# Editing a nanobody against an archaeal TIGR04076 protein

The starting design is a 121-residue nanobody, set against a TIGR04076 family protein from unclassified Candidatus Bathyarchaeota. All structures and outcomes here come from computation, not experiment.

Target: MKSYKLIGKIVKVEGECVARHHIGEEFDLTLYSEKADKFPRTPNVCGFLYNAIFPYLVALQFGGVFSWEKDKDKFLAGCPDNYKVVIEIRRVRT

Starting binder: EVQLVESGGGTVQPGGSLRLSCEVSGTIDGTIYSGWDRQAPGKQRELVATIRPSGKTNYADSVKGRFAISRDKDKNTVYLEMNNLKPEDTAVYYCDVLQGVGIPFLVLLSWGQGTQVTVSS

Predicted structure:
């Protein structure tokens, strides 16, 4: 199984986010550390955003690809509060 | 392919005004908002203003009361009127469109080269 780190970065915020996200915040979204053989706790990210992206984090972590994404190690997503927050998730091989 | 072309930048003195234009070539279904970002040298890119299809606008605190975003549906163009310009407004201004295709999925259309705004004393 290939070892992946998932990194999220807030790249756009329209108006004020109730969870106080701002552009430039980075999060370790890795779901599984093969070296530590454990599932890390969730980062400090808006719960609604995290819930919305979680299925796609699973796909990225375990080697999935999104056929519509030109960069197969990248996923751009918006929060359920009408896309006020945009996050870029990158898959990085460790 | 949809293209975004920014224009209207330039050099002005403090207190001056400029009007930026963003012409959209092509059709964009599912627009969440159109807007303007800016990036000054050594600084992070920041959102300046947005306008939604309903006409609702949103502004960064640093430009409220000085900048106004609008759109001309007939020309498929988004405008940023910038008044009472200050040296801290100096930046490259980028037009973008956020296209939603079902939460959490989106496309950010921001392929323009930007237009330079310089406010110098």
């Amino acid at each position: 199984m290939k070892s992946y780190k998932l990194i999220g970065k807030i790249v756009k915020v329209e108006g004020e986010c109730v969870a106080r996200h701002h552009i430039g915040e980075e999060f370790d979204l890795t779901l599984y550390s093969e070296k530590a053989d454990k599932f890390p706790r969730t980062p400090n990210v808006c719960g609604f955003l995290y819930n919305a992206i979680f299925p796609y984090l699973v796909a990225l972590q375990f080697g999935g690809v999104f056929s519509w994404e030109k960069d197969k190690d990248k996923f751009l997503a918006g929060c359920p509060d009408n896309y006020k927050v945009v996050i870029e998730i990158r898959r990085v091989r460790t | 392919e949809v293209q975004l072309v920014e224009s209207g930048g330039g050099t002005v003195q403090p207190g001056g005004s400029l009007r930026l234009s963003c012409e959209v070539s092509g059709t964009i279904d599912g627009t969440i908002y159109s807007g303007w970002d800016r990036q000054a040298p050594g600084k992070q890119r920041e959102l300046v203003a947005t306008i939604r299809p309903s006409g609702k606008t949103n502004y960064a605190d640093s430009v409220k009361g000085r900048f106004a975003i609008s759109r001309d549906k007939d020309k498929n163009t988004v405008y940023l009127e910038m008044n009472n310009l200050k040296p801290e407004d100096t930046a490259v201004y980028y037009c973008d469109v956020l296209q939603g295709v079902g939460i959490p999925f989106l496309v950010l259309l921001s392929w323009g080269q930007g237009t330079q705004v310089t406010v110098s004393s």

Numbering runs sequentially along each chain rather than by an antibody scheme, and every edit is to the binder.

The nanobody sits on two patches. On the charged one, its Asp37 and Asp96 form salt bridges with target Lys12, while its Thr50 and Arg52 engage target Glu14. On the more hydrophobic one, its CDR3 loop lies across target Tyr56, Trp68, Phe75 and Tyr83. This design is the first lead.

## Variant 1: R52T/D96W/P104L/F105M

Arg52 and Asp96 pair with target Glu14 and Lys12, while Pro104 and Phe105 rest against target Tyr56 and its neighbors. Replacing all four is predicted to be severely damaging. No reliable pose emerges. Removing two salt bridges is a plausible cause, though no edit is isolated.

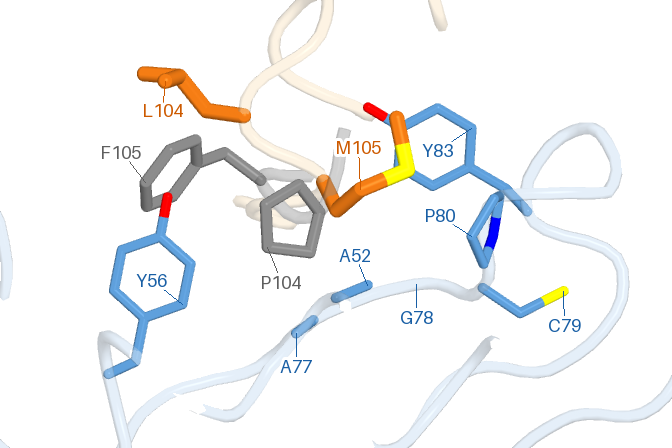
F105M and P104L near target Ala52, Tyr56 and Tyr83, with old side chains gray, new ones orange and target residues blue. The close-ups each come from a single predicted structure, whose polar contacts are dashed; only those that persist from model to model count as bonds in the text.

## Variant 2: Y33F/R52V/F105Y

Tyr33 lies against target Lys12 and Glu14, Arg52 binds target Glu14 and Asn82, and Phe105 meets the target's aromatic cluster. The modelled interface deteriorates sharply, leaving the pose uncertain. Two edits merely remove or add a hydroxyl, so suspicion falls on the lost arginine.

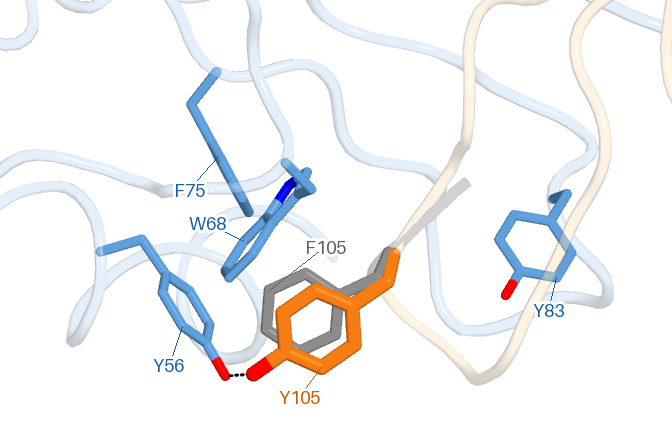
F105Y beside target Tyr56, Trp68, Phe75 and Tyr83.

## Variant 3: D29Y

Asp29, in CDR1, has no lasting contact with the target. The edit is predicted to be tolerated, without gain, and the lead stands. Tyrosine finds no partner either.

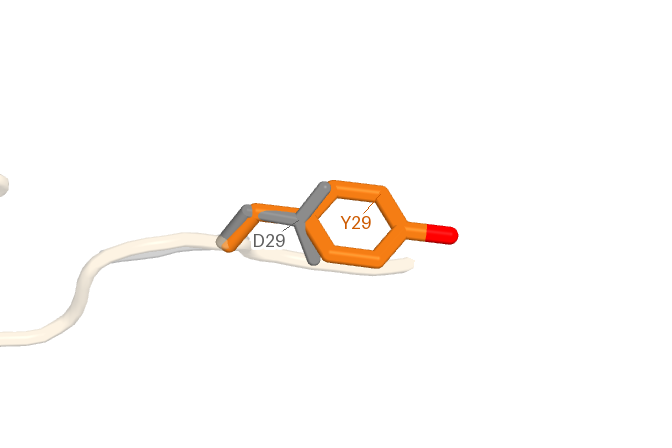
D29Y, with no target residue close enough to draw.

## Variant 4: I32A/R52Q/N58H/L106W

Ile32 and Leu106 both touch target Tyr83, Arg52 pairs with target Glu14, and Asn58 grazes that glutamate. This variant is predicted to bind more weakly. Its placement is unreliable. Glutamine cannot supply arginine's charge, but altered packing could also contribute.

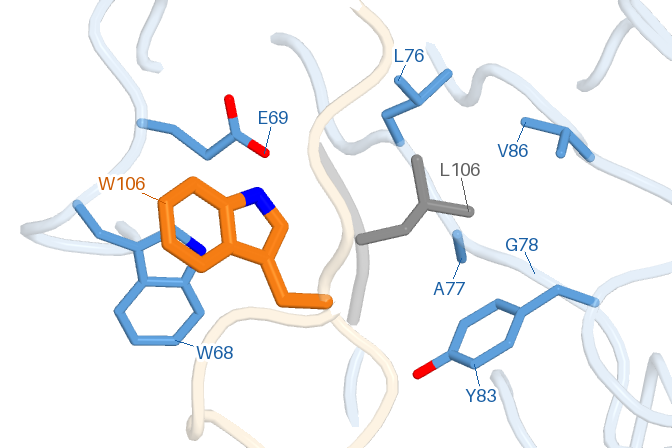
L106W, laid onto the earlier design's pose, near target Trp68, Leu76, Tyr83 and Val86.

## Variant 5: L98F

Leu98, in CDR3, leans on target Tyr83. The modelled interaction gets weaker. With no dependable pose, one can only guess that the larger, rigid ring fits this space poorly.

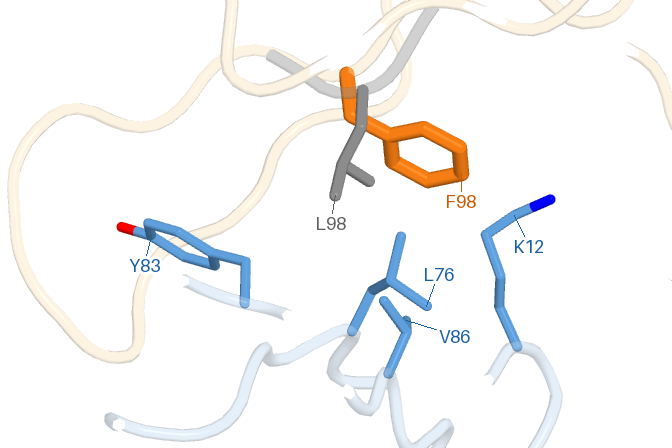
L98F among target Lys12, Leu76, Tyr83 and Val86.

## Variant 6: D29Y/S54D/G100W

Asp29 and Ser54 make no sustained contact, and Gly100 only brushes target Tyr83. The modelled interface improves greatly, making this the current lead.

The pose shifts. Trp100 packs against target Tyr83, Tyr29 skims target Trp68, and Asp54 stays free. Binder Val101 and Ile103 gain contact with target Trp68, while binder Leu98 and Gly102 release target Tyr83. The added aromatic surface of Trp100 is a likely contributor, since D29Y alone changed little, but it is never tried separately.

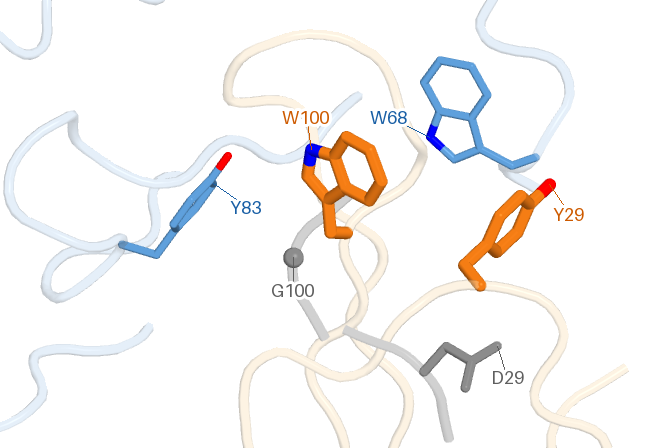
G100W and D29Y with target Trp68 and Tyr83.

## Variant 7: Y33S

Tyr33 sets its ring against target Lys12 and Glu14. Shrinking it is predicted to be advantageous, and the edit is carried forward.

Ser33 hardly reaches target Lys12. That lysine gains contact with binder Leu47 but loses binder Leu109 and its salt bridge with binder Asp37. The contacts alone do not explain the gain; perhaps the ring crowded this charged patch.

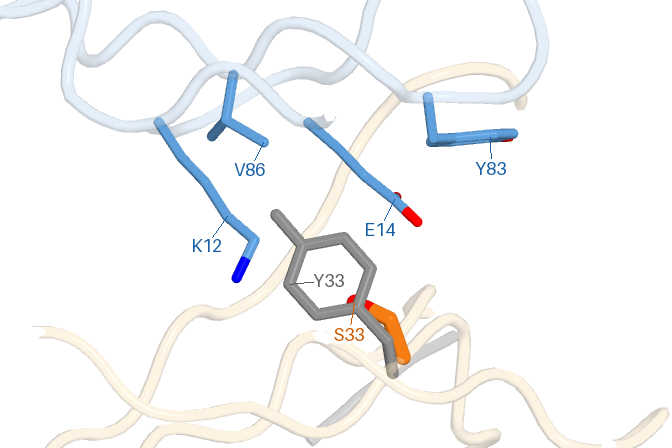
Y33S near target Lys12, Glu14, Tyr83 and Val86.

## Variant 8: S33G/F105L/L106F

Ser33 grazes target Lys12. In the current pose, Phe105 touches target Ala52 and Pro80, and Leu106 nestles among target Tyr56, Phe66, Trp68 and Phe75. The variant is predicted to bind far more weakly.

Gly33 makes no steady contact, Leu105 loses target Pro80, and Phe106 keeps the same partners. Side-chain shape may matter here as well as hydrophobicity, though the glycine could share the blame.

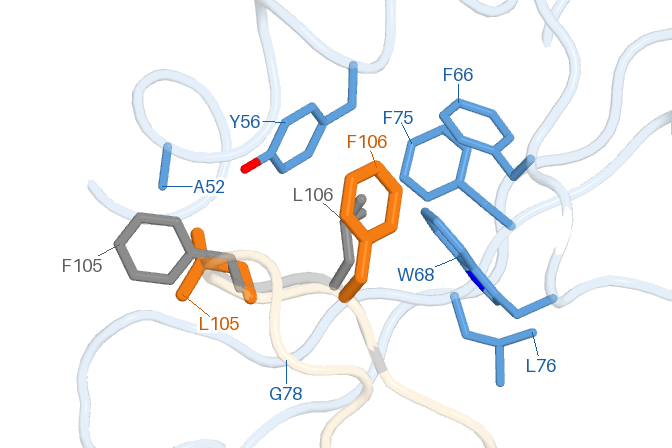
F105L and L106F among target Ala52, Tyr56, Phe66, Trp68 and Phe75.

## Variant 9: L108I

Leu108 lightly touches target Trp68 and Glu69. The modelled interaction is essentially unchanged, so the edit is set aside. Ile108 packs against target Trp68 as binder Tyr29 lets go of it, possibly an even trade.

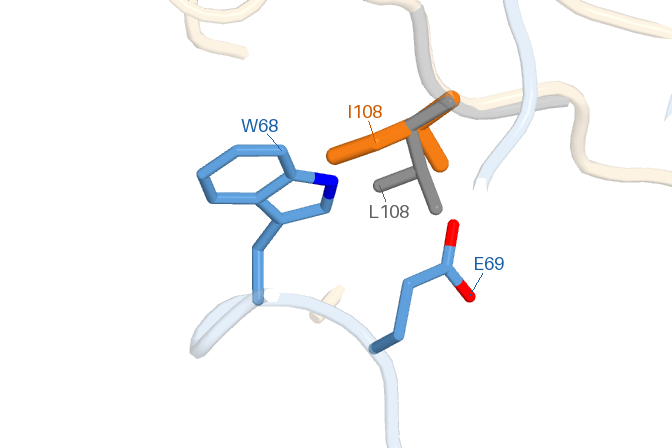
L108I beside target Trp68 and Glu69.

## Variant 10: K56S

Lys56, in the binder's CDR2, has no regular partner on the target. Serine is predicted to be tolerated, and the current lead remains. It also stays clear, suggesting that the charge matters little here.

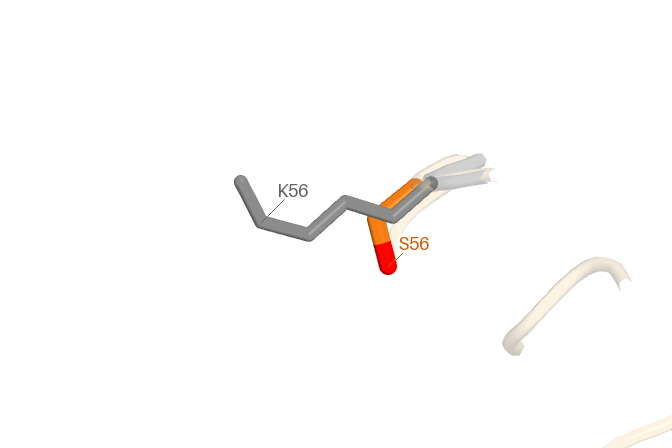
K56S, with no target residue in drawing range.

## Variant 11: S34M

Ser34, in CDR1, does not engage the target. The modelled interface holds about level, and the edit is not kept. Despite its length, methionine makes no lasting contact.

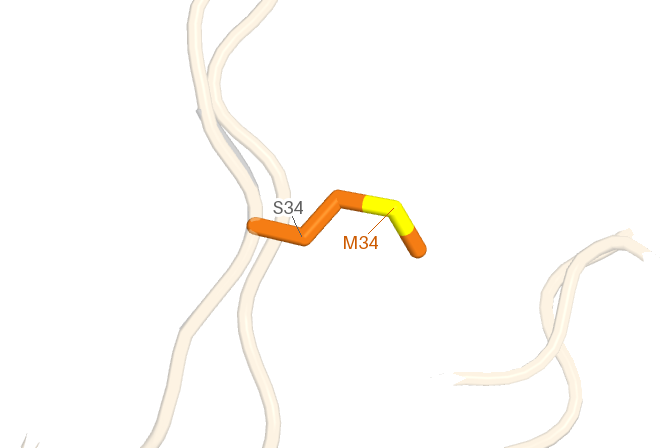
S34M, with no target residue near enough to show.

## Variant 12: R52G

Arg52 forms a salt bridge with target Glu14 and hydrogen bonds to both the side chain and backbone of target Asn82. The edit is predicted to be highly damaging.

Glycine loses all of these, and binder Phe105 drops its backbone hydrogen bond to target Tyr83. This single edit suggests that arginine's reach and charge anchor the complex, consistent with the setbacks in variants 1, 2 and 4.

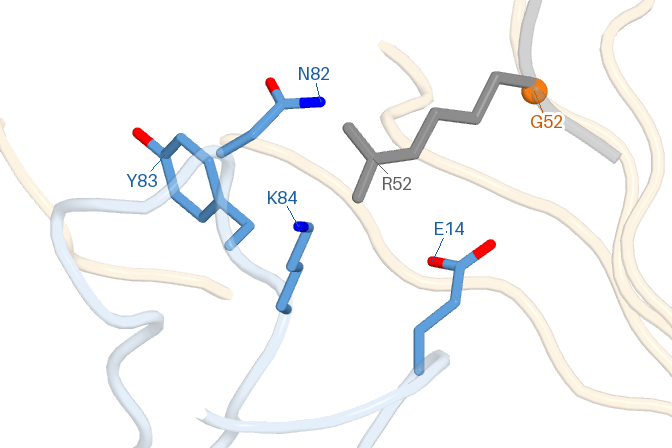
R52G near target Glu14, Asn82, Tyr83 and Lys84.

## Variant 13: I28S/T31I/Q99L/L108I

Ile28, Thr31 and Gln99 lack steady contacts, while Leu108 skims target Trp68 and Glu69. The variant is predicted to bind more tightly and becomes the current lead.

Ile108 again takes over contact with target Trp68 from binder Tyr29, and binder Ser33 gains a hydrogen bond to target Glu14. The other three new residues stay off the target. Since L108I alone was neutral, they may help indirectly by shaping the loops.

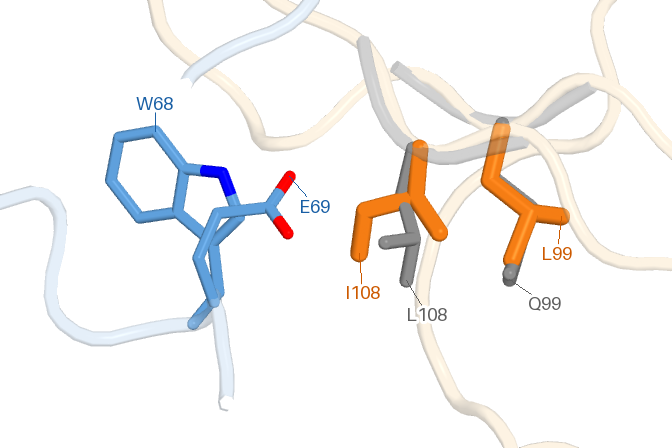
L108I and Q99L, with target Trp68 and Glu69.

## Variant 14: S33G/P104Y/F105D

Ser33 hydrogen bonds to target Glu14, the backbone of Pro104 does so to target Tyr56, and Phe105 covers target Ala52 and Pro80. The modelled interaction gets much weaker.

Gly33 loses its bond. Tyr104 packs against target Tyr56 and Asp105 hydrogen bonds to it, but binder Phe105's hydrophobic contacts vanish and binder Trp100 leaves target Tyr83. A carboxylate probably suits this nonpolar spot badly, although the three effects cannot be separated.

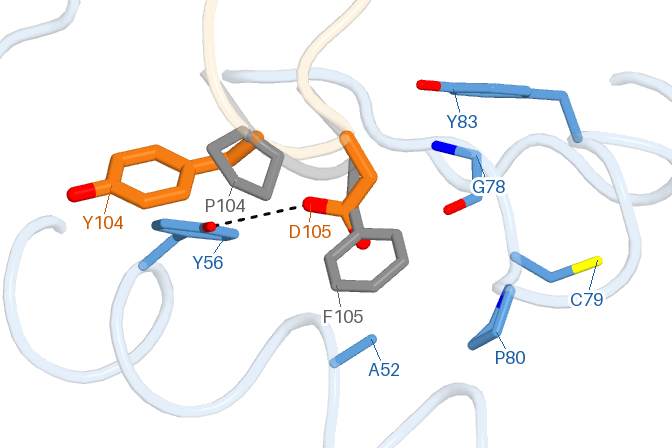
F105D and P104Y near target Ala52, Tyr56, Pro80 and Tyr83.

## Variant 15: N58S/L106K/V107T

Asn58 rests on target Glu14, Leu106 occupies the target's aromatic cluster, and Val107 lies along target Leu76, Ala77 and Tyr83. Together the edits make the modelled interface deteriorate steeply.

Ser58 retains only faint contact, while Thr107 keeps valine's partners. Lys106 gains a salt bridge with target Glu69 but abandons target Tyr56, Phe66 and Trp68. The new charge pair may be poor compensation for that hydrophobic packing.

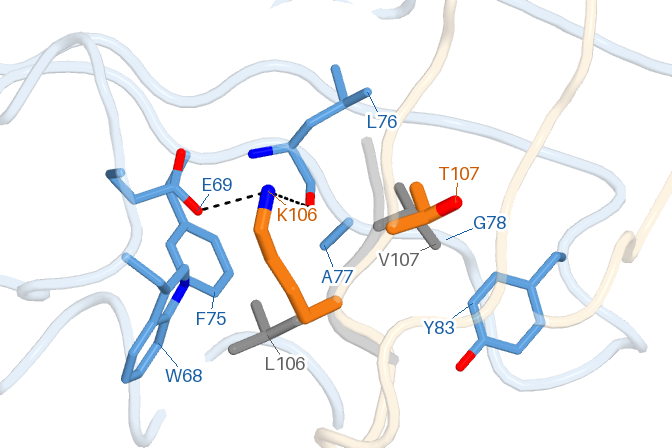
V107T and L106K near target Trp68, Glu69, Phe75 and Leu76.

## Variant 16: I31V

Ile31 has no persistent target contact. Trimming it is predicted to be tolerated but brings no advantage, so isoleucine stays. Valine also remains off the target, and binder Leu47 slips from target Lys12 at no evident cost.

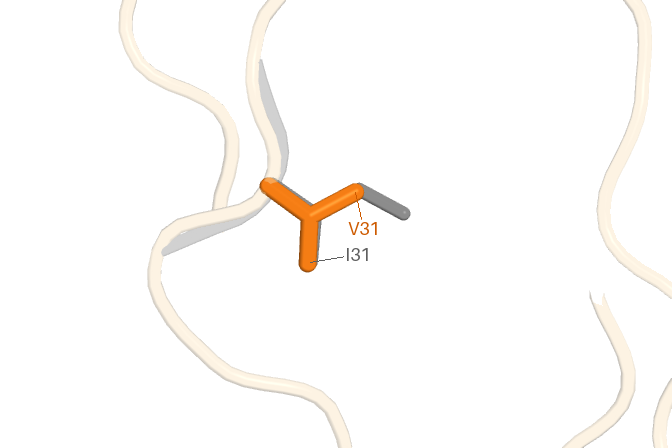
I31V, with no target residue close enough to appear.

## Variant 17: V107Y

Val107 shares a backbone hydrogen bond with target Leu76 and packs against target Leu76, Ala77 and Tyr83. Tyrosine here is predicted to be damaging.

The backbone bond survives, but packing moves from target Leu76 to Gly78. Target Tyr83 loses binder Trp100 and Phe105 as partners, turning to binder Ile32 and Arg52. The bulky ring probably disturbs the arrangement around it.

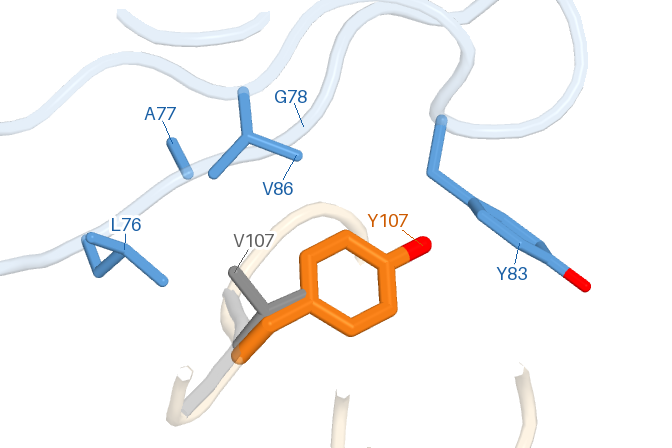
V107Y beside target Leu76, Ala77, Gly78 and Tyr83.

## What this target wants

The best design is variant 13, which carries I28S/D29Y/T31I/Y33S/S54D/Q99L/G100W/L108I relative to the start. It is predicted to bind far more tightly, with a confidently modelled interface.

Final binder: EVQLVESGGGTVQPGGSLRLSCEVSGTSYGIISSGWDRQAPGKQRELVATIRPDGKTNYADSVKGRFAISRDKDKNTVYLEMNNLKPEDTAVYYCDVLLWVGIPFLVILSWGQGTQVTVSS

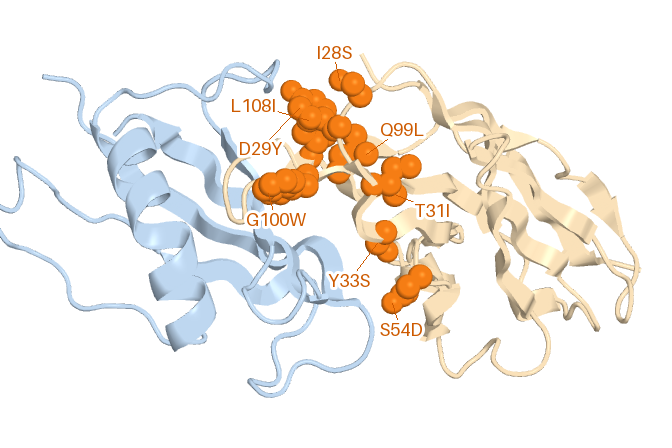
The final complex, with the target pale blue, the binder pale orange and side chains that differ from the start as orange spheres.

On the charged patch, the predictions favor binder Arg52 reaching target Glu14 and Asn82, and serine over tyrosine at binder position 33. They also retain binder Asp96 opposite target Lys12, though it is never edited alone.

On the hydrophobic patch, they favor a close-fitting CDR3: Trp100 against target Tyr83, Phe105 over target Ala52 and Pro80, Leu106 in the aromatic cluster, and compact Val107 along target Leu76. Support for the first three comes from combined edits. Single edits at binder positions 29, 31, 34, 56 and 108 make little predicted difference.

The predictions argue against removing Arg52, placing an aromatic ring at 107 or, in the starting pose, at 98, and, more tentatively, putting charges at 105 or 106.